# Tuning an antibody Fv against ribosomal protein eL8

The surface this antibody covers on large ribosomal subunit protein eL8 is a mostly polar patch of helices and loops, rich in glutamates and dotted with small hydrophobic side chains. The VH domain lies mainly across the loops, while VL reaches toward the neighboring helices.

Target: MSLIDFEVPKDVAEQTYNALEAITSAGNVRKGTNEATKAIERGLAKLVVIAEDVSPIEVVMHMPVLCNEKKVPVISVPSRQELGAAVGLEVSTAAIAVVDEGKGKKQIEDIVKKIKELSK

Starting Fv: VH: EVKLEESGGGLVQPGGSMKLSCVASGFDFSKFYMNWVRQSPEKGLDWVAEIYGDELPGVTHYAESVKGRFTISRDDSKNSVYLQMNNLRPEDTGIYYCTPLGFSFAYWGQGTLVTVSA VL: DVVMTQTPLSLPVSLGDQASISCRSSQSLLISSGDSLLHWFLQKPGQSPKLLIYKASNRASGVPERFSGSGSGTDFTLKISRVEAEDLGVYFCSQVLQAPPTFGGGTKLEIK

Residues are numbered sequentially along each chain, not by an antibody scheme. Every structure and binding outcome here is a computational prediction rather than a measurement. Each variant is built on, and compared with, the current lead, initially the starting Fv.

## Variant 1: VH G102E, VL I31P

VH G102, in CDR-H3, only grazes target E90, while VL I31, in CDR-L1, packs against target E82. With both swapped, predicted affinity decreases sharply, and the starting Fv remains the lead.

No reliable pose emerges. A new negative charge near target E90 or a stiffened CDR-L1 could be responsible, but this variant cannot separate them.

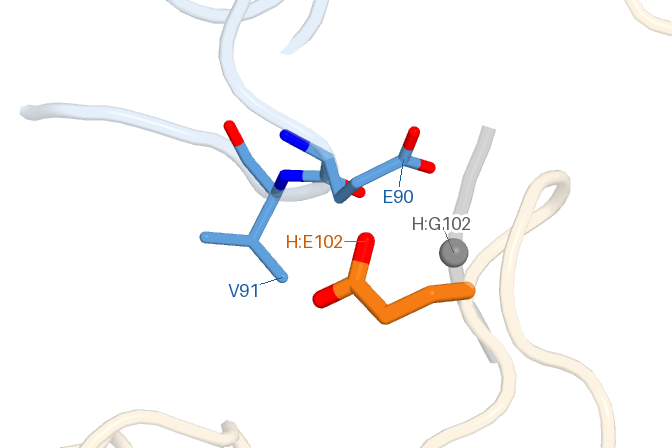
VH G102E overlaid on the earlier pose near target E90 and V91, with the old side chain gray, the new one orange and the target blue. These views use one predicted model apiece and draw its polar contacts as dashes; the discussion ignores those that don't recur across predictions.

## Variant 2: VH Y33W, VH F103T, VL S32G

VH Y33, in CDR-H1, rests on target V91. VH F103 spreads over target Q81, A85 and L89 through V91, and VL S32 hydrogen-bonds to target E21 and E82. The variant is predicted to bind better and becomes the current lead.

VH W33 now packs on target R80 and S92, while the smaller VH T103 touches just Q81 and A85. VL G32 retains a backbone bond to target E82. Tryptophan's broad ring suits an arginine neighbor and may offset the lost contacts, including VH S104's bonds to target E90.

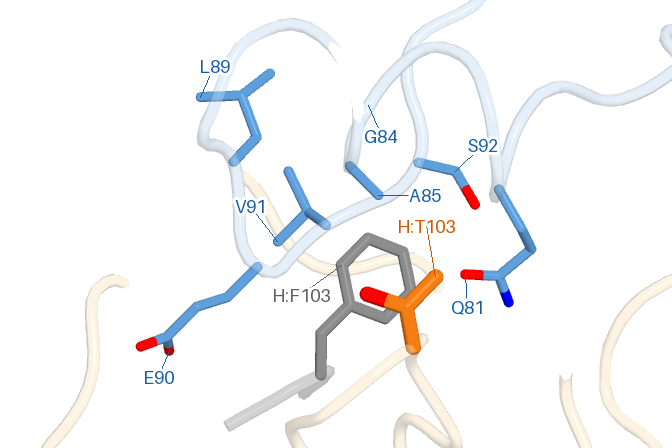
VH F103T beside target Q81, A85, L89, E90 and V91.

## Variant 3: VH G102E, VL G32S

VH G102 lightly brushes target Q81 and E90, and VL G32 bonds to target E82 through its backbone. The predicted effect is positive, so both swaps carry forward.

VH E102 hydrogen-bonds to target Q81 and S92 and packs on V91. The restored VL serine again bonds to target E21. G102E also appears in variant 1, so context seems to matter: perhaps the smaller VH T103 makes room, or perhaps the proline was the earlier problem.

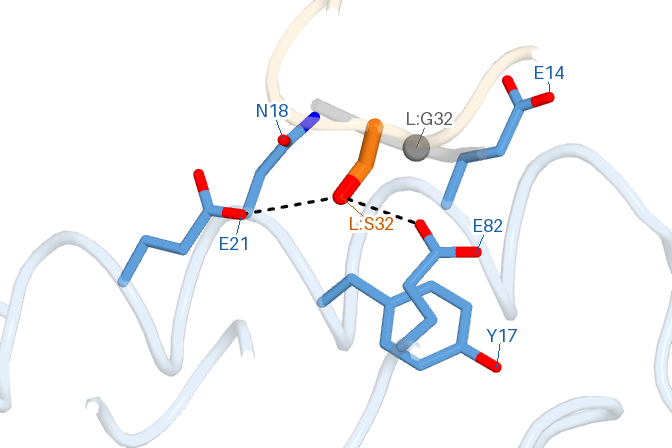
VL G32S among target Y17, E21 and E82.

## Variant 4: VL I31P, VL D35G

VL I31 packs on target E82, whereas VL D35, in the same loop, has no stable contact. Predicted affinity increases, making this the current lead.

VL P31 merely skims target K10, VL G35 remains unengaged, and VL S32 loses its bond to target E21. These contacts do not explain the gain. The loop may adopt a better shape, or benefit from shedding a negative charge near acidic helices.

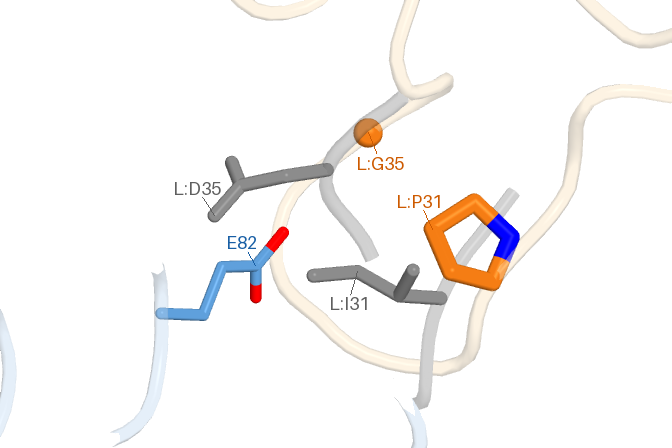
VL I31P and D35G near target E82, with the old binder overlaid on the new pose.

## Variant 5: VH L101Y, VL S33L

The backbone of VH L101 hydrogen-bonds to target Q81, and VL S33 sits at the fringe of target E14 and E82. This pair is predicted to weaken binding and is dropped.

VL L33 gains packing on target Y17, E21 and A86. However, VH Y101 only grazes the target, and both it and VH T103 lack the former backbone bonds to Q81. Loosening CDR-H3 plausibly costs more than the leucine adds.

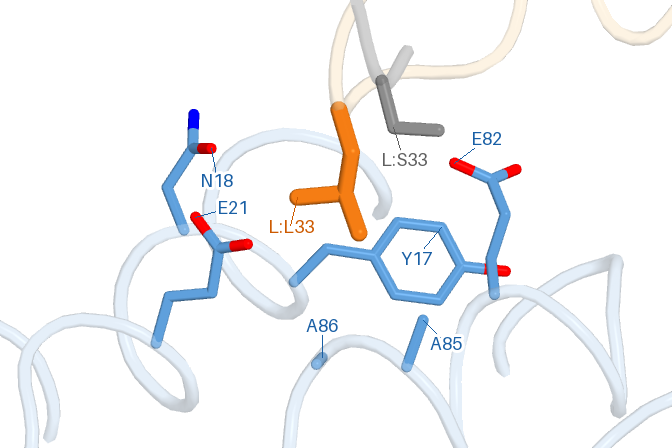
VL S33L near target Y17, E21 and A86, with the old binder overlaid on the new pose.

## Variant 6: VH Y52F, VL S32W, VL L37N

VH Y52, in CDR-H2, packs on target V54 and bonds to the S55 backbone. VL S32 lightly touches target E14 and Y17, and VL L37 leans on E82. The result is expected to be a much weaker binder, so the lead stands.

VL W32 packs widely on the target helices, but the pose shifts and VL N37 leaves target E82. VH F52 has no hydroxyl to bond with target S55, and framework residue VH H61 loses its bonds there too. The bulky tryptophan may be levering the Fv out of position.

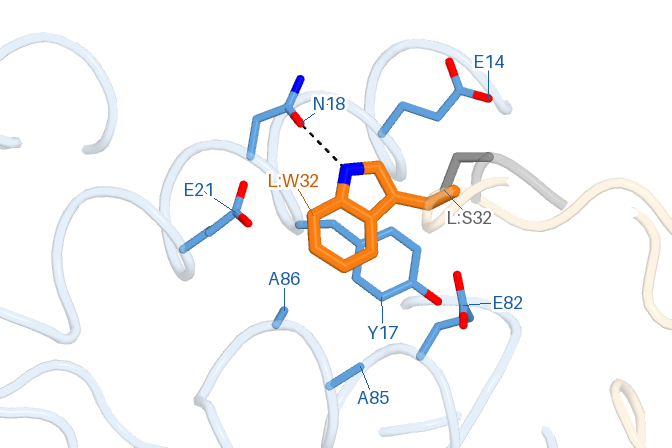
VL S32W against target Y17, N18, E21, A85 and A86, with the old binder overlaid on the new pose.

## Variant 7: VH L56A, VL L97N

VH L56 nestles against target T33 and V59, and VL L97, in CDR-L3, packs on target S79. The predicted effect is strongly negative, and neither swap is kept.

The complex has no dependable pose. Both swaps remove a leucine, so lost nonpolar packing is a reasonable explanation.

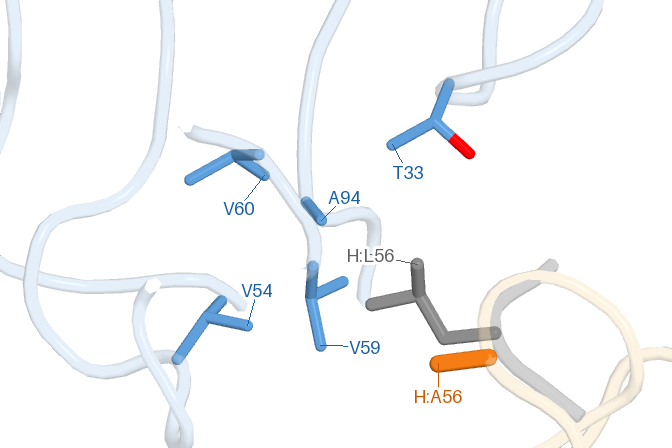
VH L56A beside target T33, V54, V59 and A94.

## Variant 8: VH Y52E, VH T103L, VL L30G

VH Y52 holds target V54 and S55, VH T103 hydrogen-bonds to target Q81, and VL L30 just reaches target K10. This combination is predicted to bind far worse and is set aside.

With no trustworthy pose, the reasons are tentative. Glutamate cannot reproduce tyrosine's ring packing, leucine lacks threonine's hydroxyl, and glycine may slacken CDR-L1.

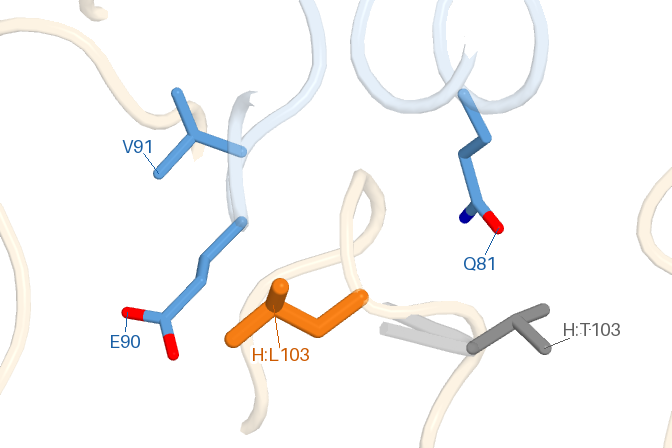
VH T103L overlaid on the earlier pose near target Q81, E90 and V91.

## Variant 9: VH K31M, VL V96D

Both contacts are marginal, VH K31 with target V91 and VL V96 with target Q81. Predicted affinity decreases steeply, leaving the lead unchanged.

No convincing pose forms, which such faint contacts cannot explain. Both swaps make the Fv more negative, possibly a liability against this glutamate-rich patch.

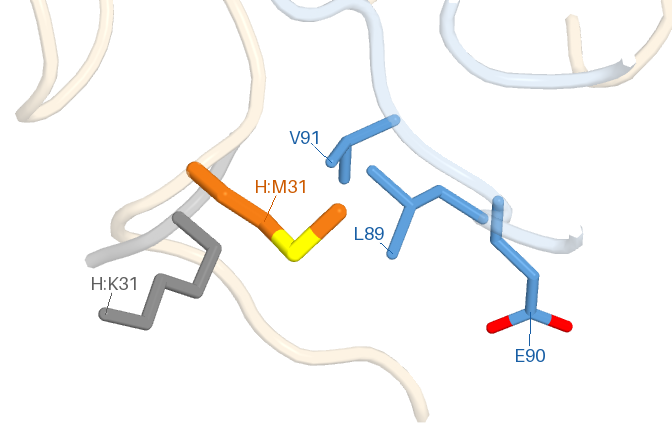
VH K31M overlaid on the earlier pose near target L89, E90 and V91.

## Variant 10: VH S104G, VL S32T

VH S104 packs on target E90, and VL S32 brushes target E14 and Y17. The pair is expected to make a weaker binder and is not carried forward.

VL T32 behaves much like the serine. VH G104 loses steady contact, though, and VH E102 stops packing on target Q81, suggesting a less settled CDR-H3.

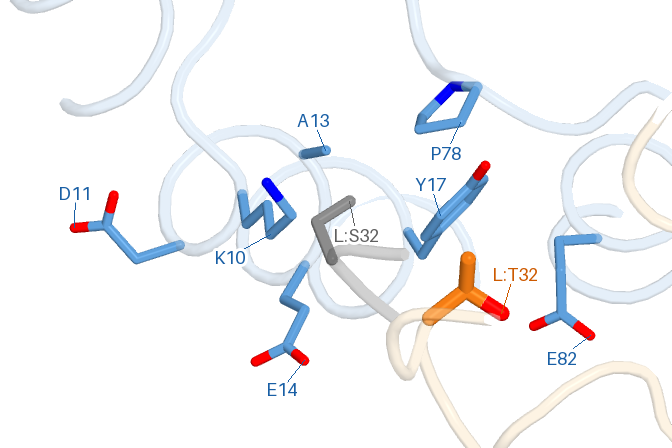
VL S32T near target E14, Y17 and E82.

## Variant 11: VH E55Y, VH F105D

VH E55 lies along target G32, T33, T93 and A94, hydrogen-bonding to both backbone and side chains. VH F105 packs on target E90. These swaps are predicted to weaken binding greatly and are discarded.

The pose becomes uncertain. Tyrosine is unlikely to rebuild the carboxylate's network, and aspartate could repel target E90.

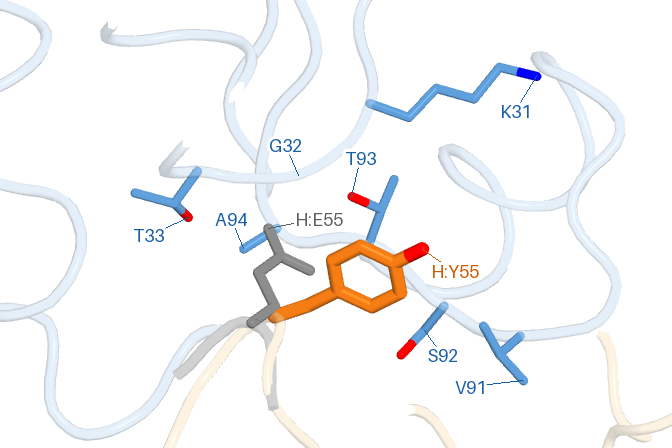
VH E55Y beside target G32, T33, T93 and A94.

## Variant 12: VL S32G, VL A99Q

VL S32 only skims target E14 and Y17, while VL A99, in CDR-L3, makes no lasting contact. The variant is predicted to bind better and takes over as the current lead.

VL G32 grazes target E14 and E82, and VL Q99 grazes target D53 and R80. Such light touches do not account for the gain, though glycine may help CDR-L1 settle.

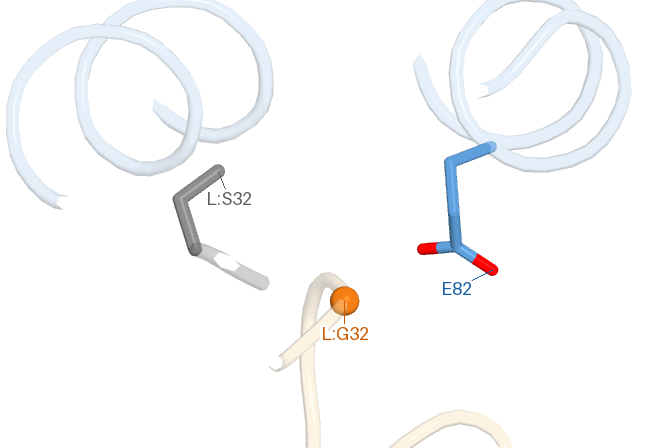
VL S32G near target E82, with the old binder overlaid on the new pose.

## Variant 13: VH Y52N, VH E55F, VL S33N

VH Y52 contacts target V54 and S55, and VH E55 bonds to target T33, T93 and A94. In this lead, VL S33 packs on target Y17 and bonds to E21 and E82. The predicted effect is large and negative, so the lead holds.

There is no reliable pose to inspect. Phenylalanine cannot replace glutamate's hydrogen bonds, but either asparagine could also contribute.

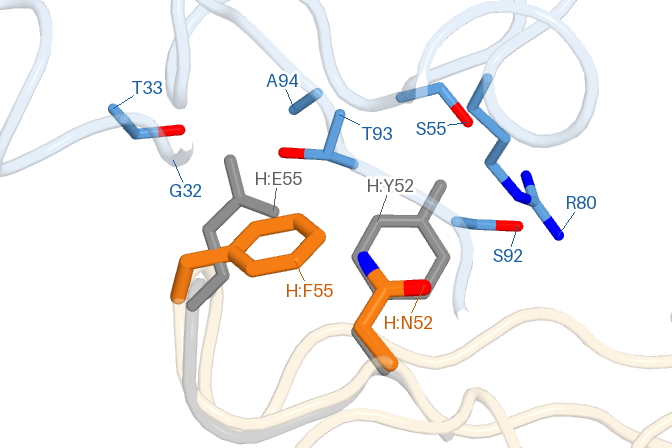
VH E55F and Y52N overlaid on the earlier pose near target T33, S55, R80 and T93.

## Variant 14: VH W33F, VH E50G

VH W33 packs on target R80 and S92, and VH E50 forms a salt bridge with that same arginine. Predicted affinity decreases heavily, and both swaps are dropped.

No credible pose remains. Shrinking the ring while removing the countercharge probably leaves target R80 poorly accommodated.

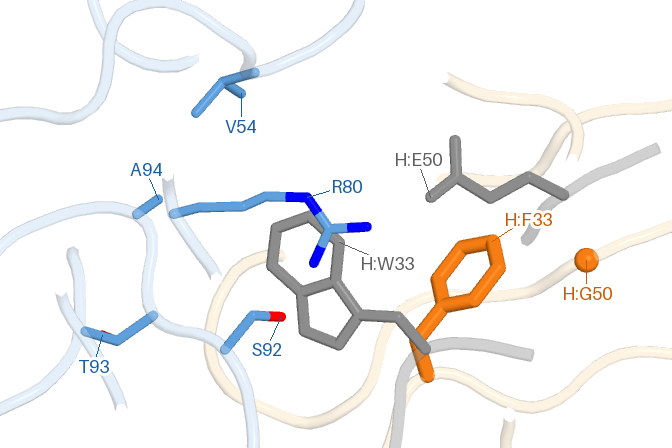
VH W33F and E50G around target R80 and S92.

## Variant 15: VH L56F, VH F105M, VL S28T

VH L56 packs on target T33 and V59, VH F105 grazes target E90, and VL S28 has no consistent contact. The variant is predicted to bind much worse and is not kept.

VH F56 spreads over target V54, V59, V60 and A94, while the other new residues make little or no contact. VH Y52 loses its packing on target V54, and the salt bridge to target R80 passes from VH E50 to VH E102. The larger ring may be crowding its neighbors.

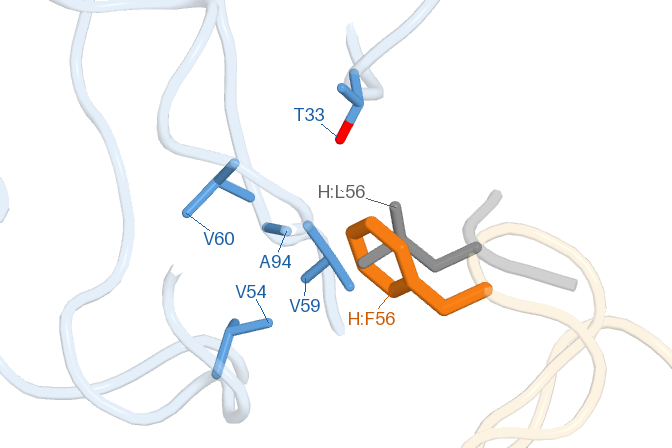
VH L56F among target T33, V54, V59, V60 and A94.

## What this target wants

The best design overall is variant 12, predicted to bind far better than the starting Fv, with a confidently modelled interface. It carries VH Y33W, G102E and F103T, plus VL I31P, S32G, D35G and A99Q.

Final Fv: VH: EVKLEESGGGLVQPGGSMKLSCVASGFDFSKFWMNWVRQSPEKGLDWVAEIYGDELPGVTHYAESVKGRFTISRDDSKNSVYLQMNNLRPEDTGIYYCTPLETSFAYWGQGTLVTVSA VL: DVVMTQTPLSLPVSLGDQASISCRSSQSLLPGSGGSLLHWFLQKPGQSPKLLIYKASNRASGVPERFSGSGSGTDFTLKISRVEAEDLGVYFCSQVLQQPPTFGGGTKLEIK

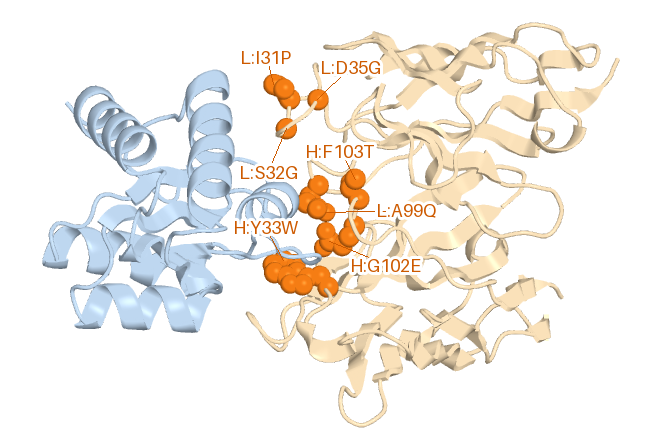
The final complex, with the target pale blue, the binder pale orange and side chains that differ from the start as orange spheres.

Since swaps always come in groups, preferences at single positions are inferences. The predictions favor meeting target R80 with a broad aromatic at VH 33 and a carboxylate at VH 50. In CDR-H2, they favor tyrosine at VH 52 for target V54 and S55, supported by VH H61; glutamate at VH 55 for target T33 and T93; and a medium-sized aliphatic side chain at VH 56 for target V59.

Target Q81 and S92 suit polar partners, supplied by VH E102, VH T103 and the backbone of VH L101. On the helices, the models favor small residues at VL 32 and 33, with VL L37 packing on target E82 and VL K55 pairing with its charge.

The predictions argue against stripping the partners of target R80, disturbing the CDR-H2 hydrogen bonds, or adding acidic residues without a donor to meet them. They also discourage bulk at VL 32, VL 33 or VH 56, where extra packing comes with lost contacts elsewhere and weaker predicted binding.